# Shaping a nanobody against a Zn-ribbon motif protein

The target is a Zn-ribbon motif protein, or possibly one domain of it: MAKPRKKLPSRTVDVNCAACRTALYKYKKGGKGSLVKCFVERISQDYTHTPCTCPGCGQVFARETMIRGTPAYKIIGGKVQVK

Its binding site combines strands, loops and a short helical stretch. The starting binder is a 123-residue nanobody: EVQLVESGGGVVQPGGSLRLSCAASGFPFSSSFNYWYRQAAGIERELIASILELGTIDYVDSVKGRFTISRDNSENTMYLQMNSLRAEDTGLYYCASLIRYRGGFLATRNDYWGQGTLVTVSS

The predicted pose of the binder on its target:
């Protein structure tokens, strides 16, 4: 691929379902603010089976989207906890 | 083993149509992020269309209204219907997929590419 590999953020956060606390992702987060989206490329561990759906309770916690040609899961407000 | 094979390229006149196909083996298109790219001579590859895991579709502006991406999950094949073709659409067209694996997207390189199919639009 002609596109160069970007340097990933060093900070890893745990993303859990807000309803049942099941682990959803380990995510490389670049900023200090609220987690509003997860770029697919920055997910270091994906615990889900069905995209955007909690494997513990079935809660849909995100929606898929494209951001400038990059796939992401846009987090639905209140559906995840970030630690 | 993951494999993507494009077909359907050819020579057409301006205003013509072509339908490209991309057949996948080793993974289901219904569980991946799927793309069409094109590359004209001397230019970097350009993402032109995408269809995501749950069916969300996106296009670059230069092809909106002229190109349609679709997917047939029962045949594990993705398509690009190209209408109203122009000389600037000439190039090598690739399908590509970002595949979901256990352990996330960082642990293993998940980008897979076909060999490309040539589209030439000329009088």
């Amino acid at each position: 691929m002609a596109k160069p590999r970007k340097k990933l953020p060093s900070r890893t956060v745990d993303v859990n379902c807000a309803a049942c606390r099941t682990a959803l992702y380990k995510y490389k987060k670049g900023g200090k603010g609220s987690l509003v989206k997860c770029f697919v490329e920055r997910i270091s561990q994906d615990y889900t089976h069905t995209p955007c759906t909690c494997p513990g309770c079935g809660q849909v916690f995100a929606r898929e989207t494209m951001i400038r040609g990059t796939p992401a899961y846009k987090i639905i407000g209140g559906k995840v906890q970030v630690k | 083993e993951v494999q993507l094979v494009e077909s359907g390229g050819g020579v057409v006149q301006p205003g013509g149509s072509l339908r490209l196909s991309c057949a996948a083996s080793g993974f289901p298109f219904s569980s991946s992020f799927n793309y069409w790219y094109r590359q004209a001579a001397g230019i970097e590859r350009e993402l032109i269309a995408s269809i995501l895991e749950l069916g969300t579709i996106d296009y670059v502006d230069s092809v909106k209204g002229r190109f349609t991406i679709s997917r047939d999950n029962s045949e594990n094949t993705m398509y690009l219907q190209m209408n109203s073709l122009r000389a600037e659409d000439t190039g090598l067209y690739y399908c590509a997929s970002l595949i979901r694996y256990r352990g996330g997207f960082l642990a293993t390189r998940n980008d897979y590419w076909g060999q490309g199919t040539l589209v030439t639009v000329s009088s």

Numbering runs sequentially along each chain, not by an antibody scheme. Initially, the binder's CDR2 loop lies against target Glu64, Thr65 and Met66, while CDR3 reaches the stretch from target Val40 to Thr48.

All structures here, and all gains, losses and unchanged outcomes, are estimated by computation rather than measured. Each step modifies the current lead, the best design so far, and every substitution is in the binder.

## CDR2 and the middle of CDR3

Step 1. What does Leu54Tyr/Phe105Tyr do?

Result: The pair is predicted to diminish binding and is dropped. Tyr54 adds a hydrogen bond to the backbone of target Pro51, but position 105 loses its packing against target Val40 and Ile43 and its backbone bond to the latter.

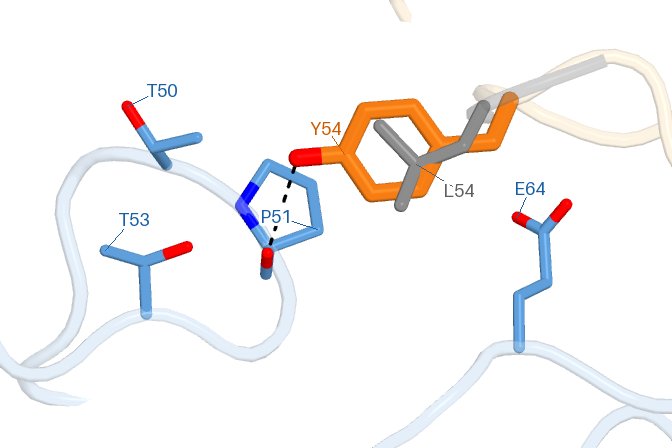
Leu54Tyr near target Pro51 and Glu64, with the old side chain gray, the new one orange and target residues blue. The close-ups each come from a single predicted structure, whose polar contacts are dashed; only those that persist from model to model count as bonds in the text.

Step 2. How does Tyr35Trp/Leu54His/Thr56Ser/Leu106Ser, spanning all three CDRs, fare?

Result: Predicted binding diminishes sharply, and the variant cannot be placed reliably. Serine may be too small to replace Leu106, which nestles against target Leu8, Lys28 and Glu41 through Ser44, but any of the substitutions could contribute.

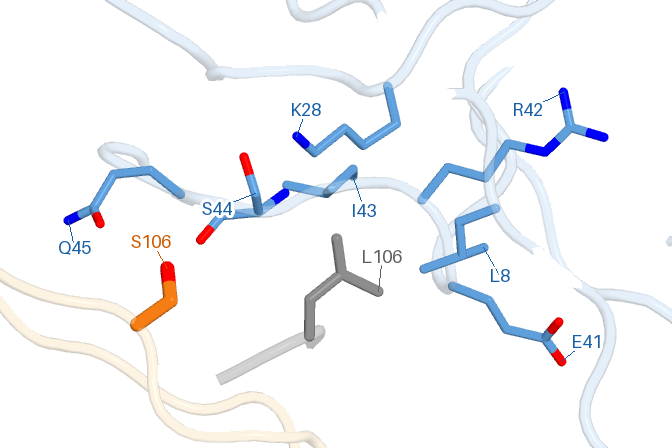
Leu106Ser laid onto the earlier pose, near target Leu8, Lys28 and Ile43.

Step 3. What follows from Glu53Arg/Gly103Arg/Phe105Tyr/Ala107Val?

Result: A predicted boost in binding makes this the current lead. The pose shifts, and Tyr105 and Val107 form backbone hydrogen bonds with target Asp46 and Ser44 respectively, much as neighboring strands do. Arg53 keeps a backbone bond to target Glu64 while removing a negative charge beside it, and Arg103 finds no lasting partner. This step alone cannot divide the credit.

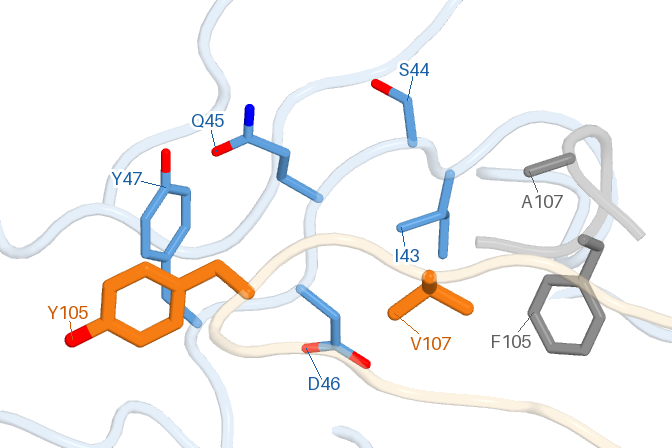
Phe105Tyr/Ala107Val along target Ile43 to Tyr47, with the old binder laid onto the new pose.

Step 4. Does the reversal Tyr105Phe matter?

Result: Predicted binding holds level, and the current lead keeps tyrosine. Either residue rests on target Tyr47 and bonds to the backbone of target Asp46, so the hydroxyl seems dispensable.

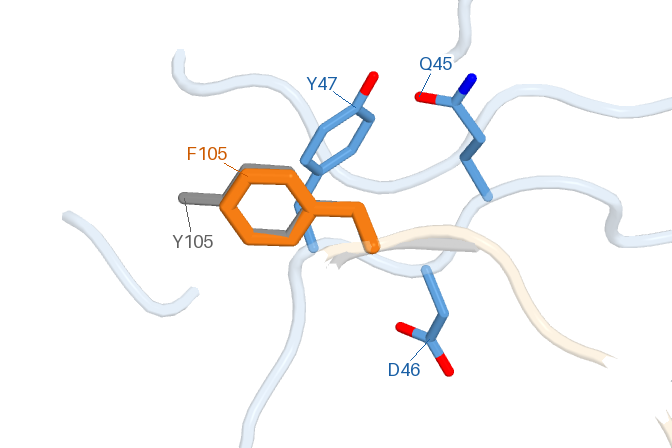
Tyr105Phe beside target Gln45, Asp46 and Tyr47.

## CDR3 beside the target helix

Step 5. What happens with Arg109Phe?

Result: This substitution is predicted to boost binding and is carried forward. Arginine's hydrogen bonds to the backbone of target Val40, Glu41 and Ile43 disappear, while the ring still covers Val40 and Glu41. Binder Leu98 now meets target Glu41, and binder Asp111 forms a salt bridge with target Lys3. A nonpolar ring may suit this patch because it is less costly to remove from water than a charge.

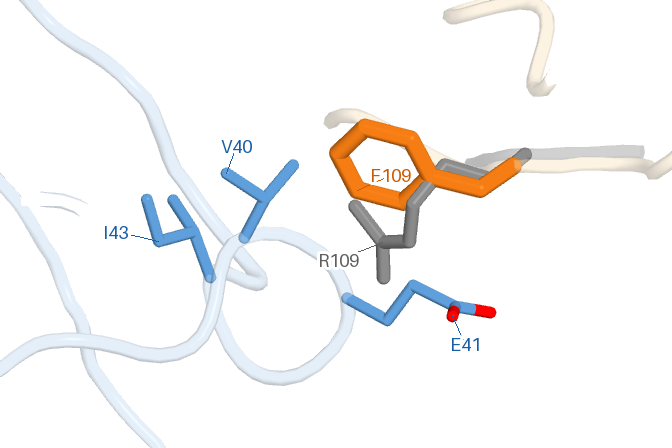
Arg109Phe beside target Val40, Glu41 and Ile43.

## The loops along the target strands

Step 6. How does Leu54Glu/Thr56Lys in CDR2 turn out?

Result: Binding is expected to diminish greatly, and no dependable pose emerges. In the current lead, Leu54 touches target Pro51, Cys52 and Glu64, and Thr56 hydrogen-bonds to that glutamate. Glu54 might repel it, and lysine may be too long to replace threonine.

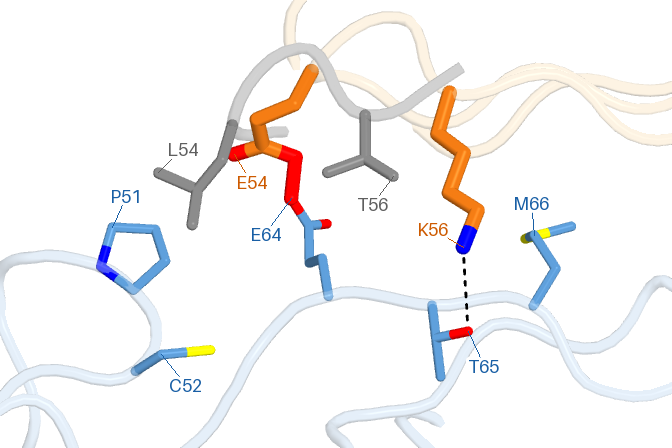
Leu54Glu/Thr56Lys near target Pro51, Cys52 and Glu64.

Step 7. What about Tyr35Phe/Leu52Arg/Tyr105Phe/Val107Pro?

Result: Modelled binding is again much diminished, with the placement uncertain. Proline lacks the backbone NH that Val107 may use to pair with target Ser44, and arginine brings a charge where Leu52 lies against target Glu64 through Met66. Neither explanation is tested alone.

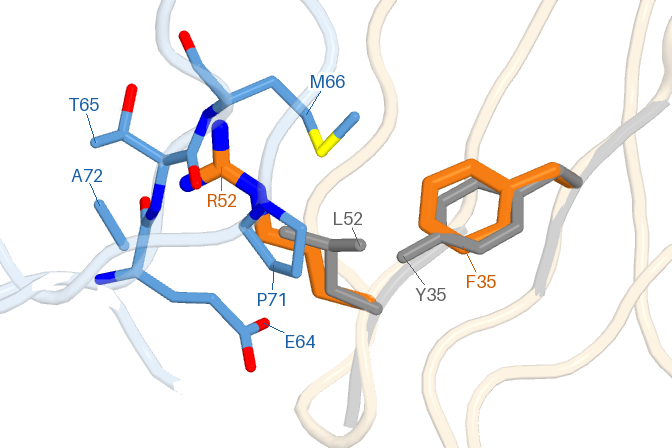
Tyr35Phe/Leu52Arg laid onto the earlier pose, near target Glu64, Met66 and Pro71.

Step 8. Where does Phe29Leu/Arg53Glu/Tyr105Phe/Phe109Asp take the design?

Result: The set diminishes predicted binding. Asp109 loses the ring's contacts with target Val40 and Glu41, the pose shifts, and residue 105 returns to pairing with target Ile43. Position 29 has no stable contact either way. Adding acids near target Glu41 and Glu64 is a plausible cause.

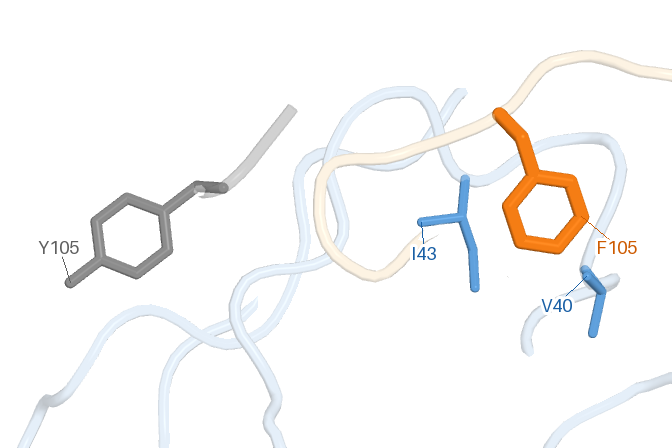
Tyr105Phe near target Val40 and Ile43, with the old binder laid onto the new pose.

Step 9. What does Val107Ala do alone?

Result: It is predicted to diminish binding, so valine stays. Alanine preserves the backbone bond to target Ser44 but gives up packing against target Ile43, Ser44 and Asp46. Valine's branched side chain appears to add something beyond backbone pairing.

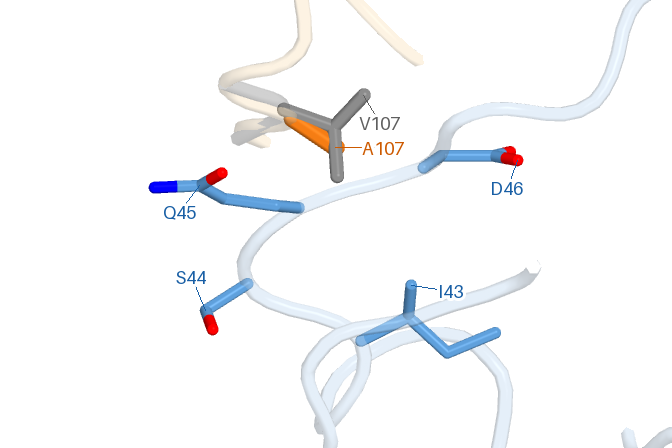
Val107Ala against target Ile43 to Asp46.

Step 10. How does CDR2 respond to Ser50Trp/Leu54Arg?

Result: Computed binding diminishes. Trp50 touches target Met66, as serine does, while Arg54 trades contact with target Cys52 for a hydrogen bond to the backbone of target Pro51. Framework Leu47 leaves target Gly69 and the salt bridge to target Lys3 breaks, suggesting that the added bulk disturbs the fit.

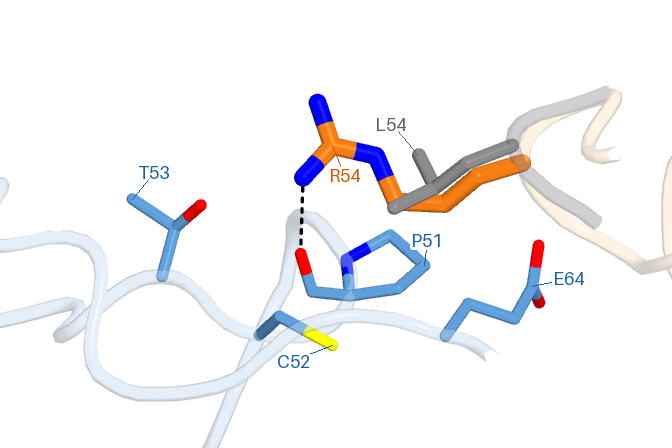
Leu54Arg near target Pro51, Cys52 and Glu64.

## The rim of the interface

Step 11. What is the effect of Asp111Asn in CDR3?

Result: Predicted binding is essentially unchanged, and the current lead stands. Asparagine loses the salt bridge to target Lys3 but also removes a like charge near target Glu41, so the effects may cancel.

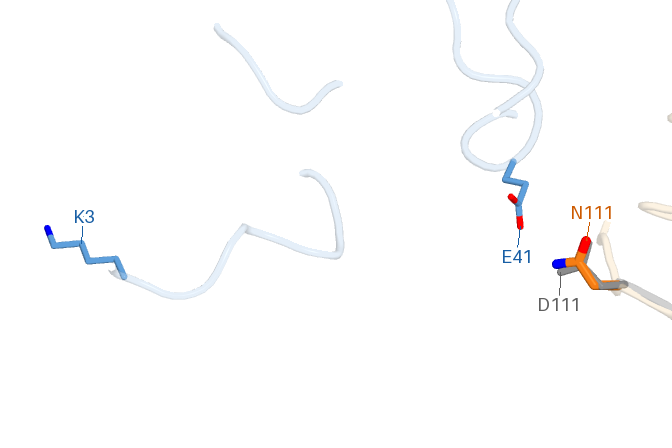
Asp111Asn with target Lys3 and Glu41.

Step 12. And Pro28Leu in CDR1?

Result: The prediction is neutral, and proline stays. Neither residue makes sustained contact with the target, although the salt bridge from binder Asp111 to target Lys3 is lost.

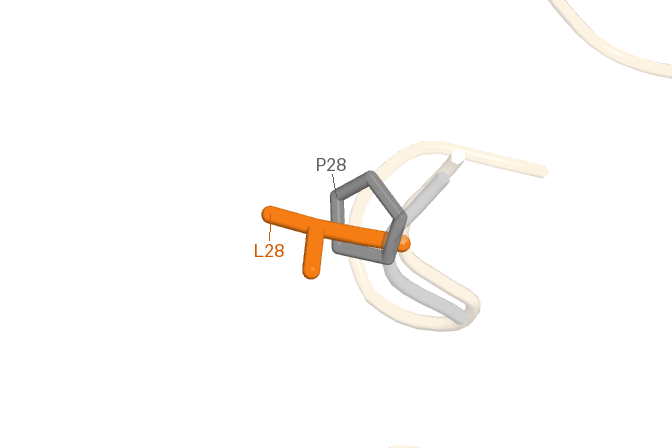
Pro28Leu, with no target residue close enough to draw.

## Across the CDR surface

Step 13. What comes of Ser50Thr/Leu52Phe/Arg100Leu/Val107Thr?

Result: Together they strongly diminish predicted binding. Thr50 and Phe52 maintain contact with target Met66, but Leu100 loses arginine's salt bridge to target Asp46. Polar Thr107 bonds to the backbone of target Ile43, giving up valine's packing and its pairing with target Ser44. That echoes step 9, though no single cause is isolated.

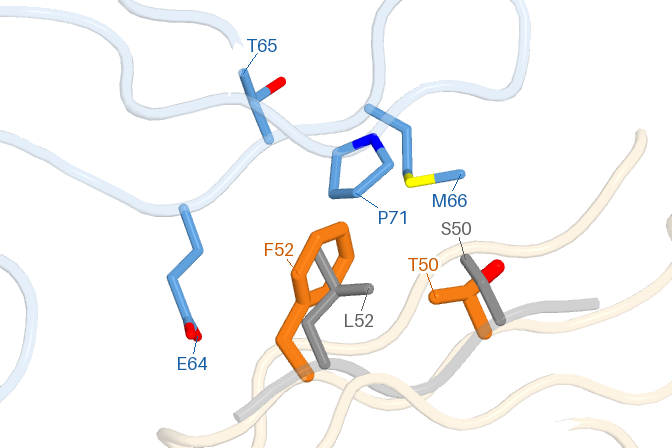
Ser50Thr/Leu52Phe near target Glu64, Met66 and Pro71.

Step 14. How does Arg100Met/Asp111Asn in CDR3 compare?

Result: The pair is predicted to boost binding and joins the current lead. Met100 only grazes target Asp46, both positions lose their salt bridges, and binder Val107 gains contact with target Gln45. Since Asp111Asn alone is neutral, the gain points to Met100, at least alongside Asn111. The contacts do not clearly explain it.

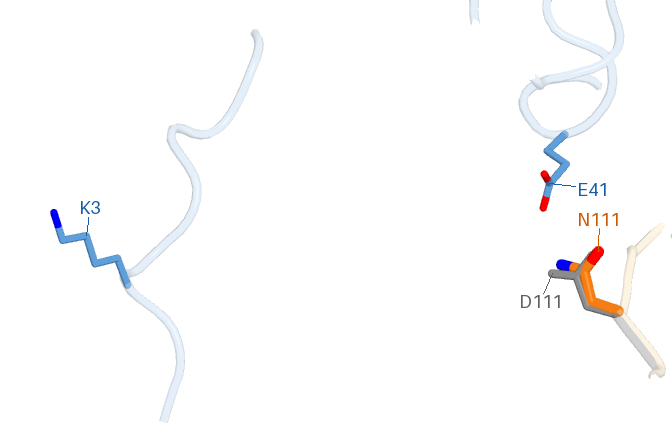
Asp111Asn near target Lys3 and Glu41.

Step 15. What does Pro28Leu do in this background?

Result: Modelled binding stays about the same, and the substitution is not kept. Position 28 still has no steady partner on the target.

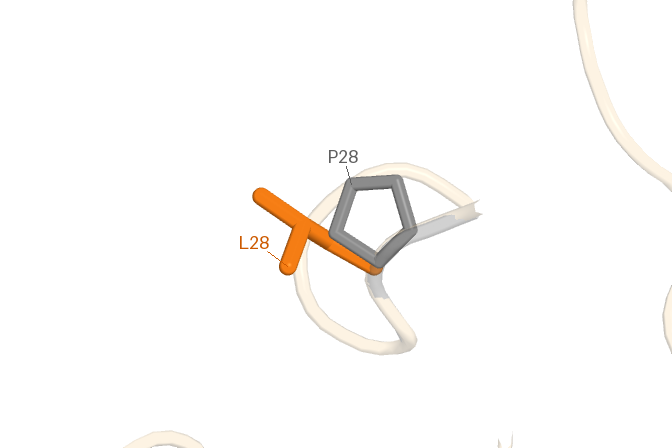
Pro28Leu, with no target residue within drawing range.

Step 16. What happens with Leu52Arg/Leu54Arg/Gly55Arg/Thr56Asn in CDR2?

Result: Expected binding diminishes steeply. The nanobody adopts a different pose, in which these positions all leave target Glu64 and Arg52 forms a salt bridge with target Glu41. Positive charge apparently cannot replace the loop's close fit, even beside an acid.

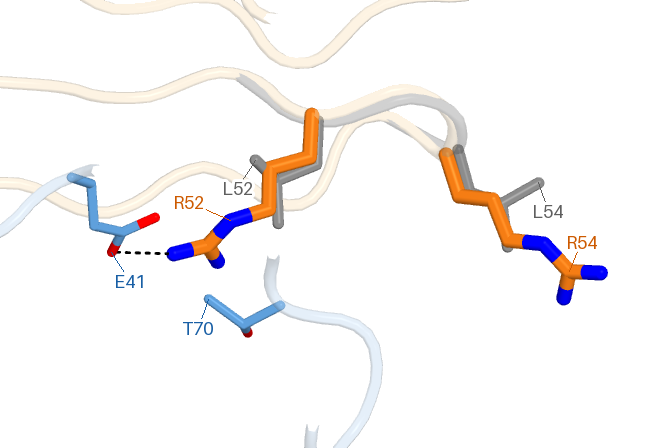
Leu52Arg/Leu54Arg near target Glu41 and Thr70, with the old binder laid onto the new pose.

Step 17. How does Ser50Trp/Phe109Ser fare?

Result: This pair is predicted to diminish binding. Trp50 retains contact with target Met66, while Ser109 merely brushes target Val40 and Glu41. Losing the ring is a likely cost, but Trp50 also appears in step 10 and may share responsibility.

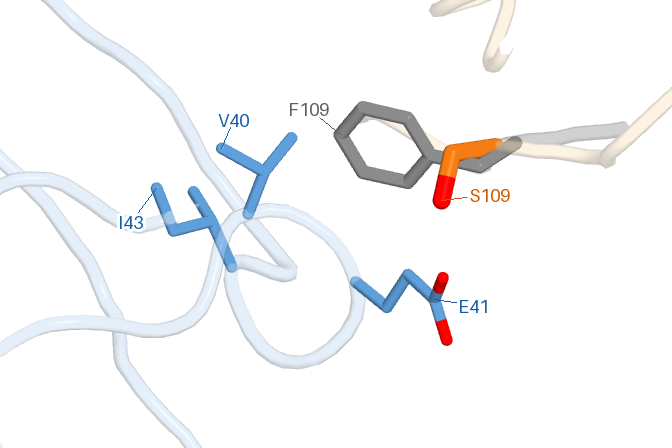
Phe109Ser beside target Val40, Glu41 and Ile43.

## The whole interface

The best design comes from step 14, with predicted binding far above that of the start. It carries Glu53Arg/Arg100Met/Gly103Arg/Phe105Tyr/Ala107Val/Arg109Phe/Asp111Asn.

Its sequence is: EVQLVESGGGVVQPGGSLRLSCAASGFPFSSSFNYWYRQAAGIERELIASILRLGTIDYVDSVKGRFTISRDNSENTMYLQMNSLRAEDTGLYYCASLIMYRRGYLVTFNNYWGQGTLVTVSS

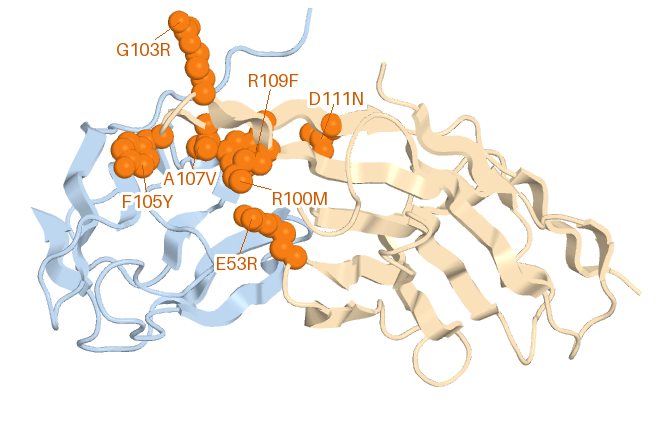
The final complex, with the target pale blue, the binder pale orange and side chains that differ from the start as orange spheres.

The predictions favor a CDR3 that pairs its backbone with target Ser44 and Asp46. It does best with valine at 107 against that strand and phenylalanine at 109 over target Val40 and Glu41, while either tyrosine or phenylalanine serves at 105. Methionine suits position 100 alongside Asn111, with binder Arg102 supplying a salt bridge to target Asp46.

In CDR2, the favored designs keep nonpolar Leu52 and Leu54, Arg53 and hydrogen-bonding Thr56 around target Pro51 and Glu64 through Met66, plus a small serine at 50. This evidence comes from grouped substitutions, so it is less certain for each position.

The predictions argue against shrinking Val107 to alanine. More tentatively, they disfavor proline or threonine there, charges at 52, 54 or 56, tryptophan at 50, an acid at 53, and small polar residues at 109.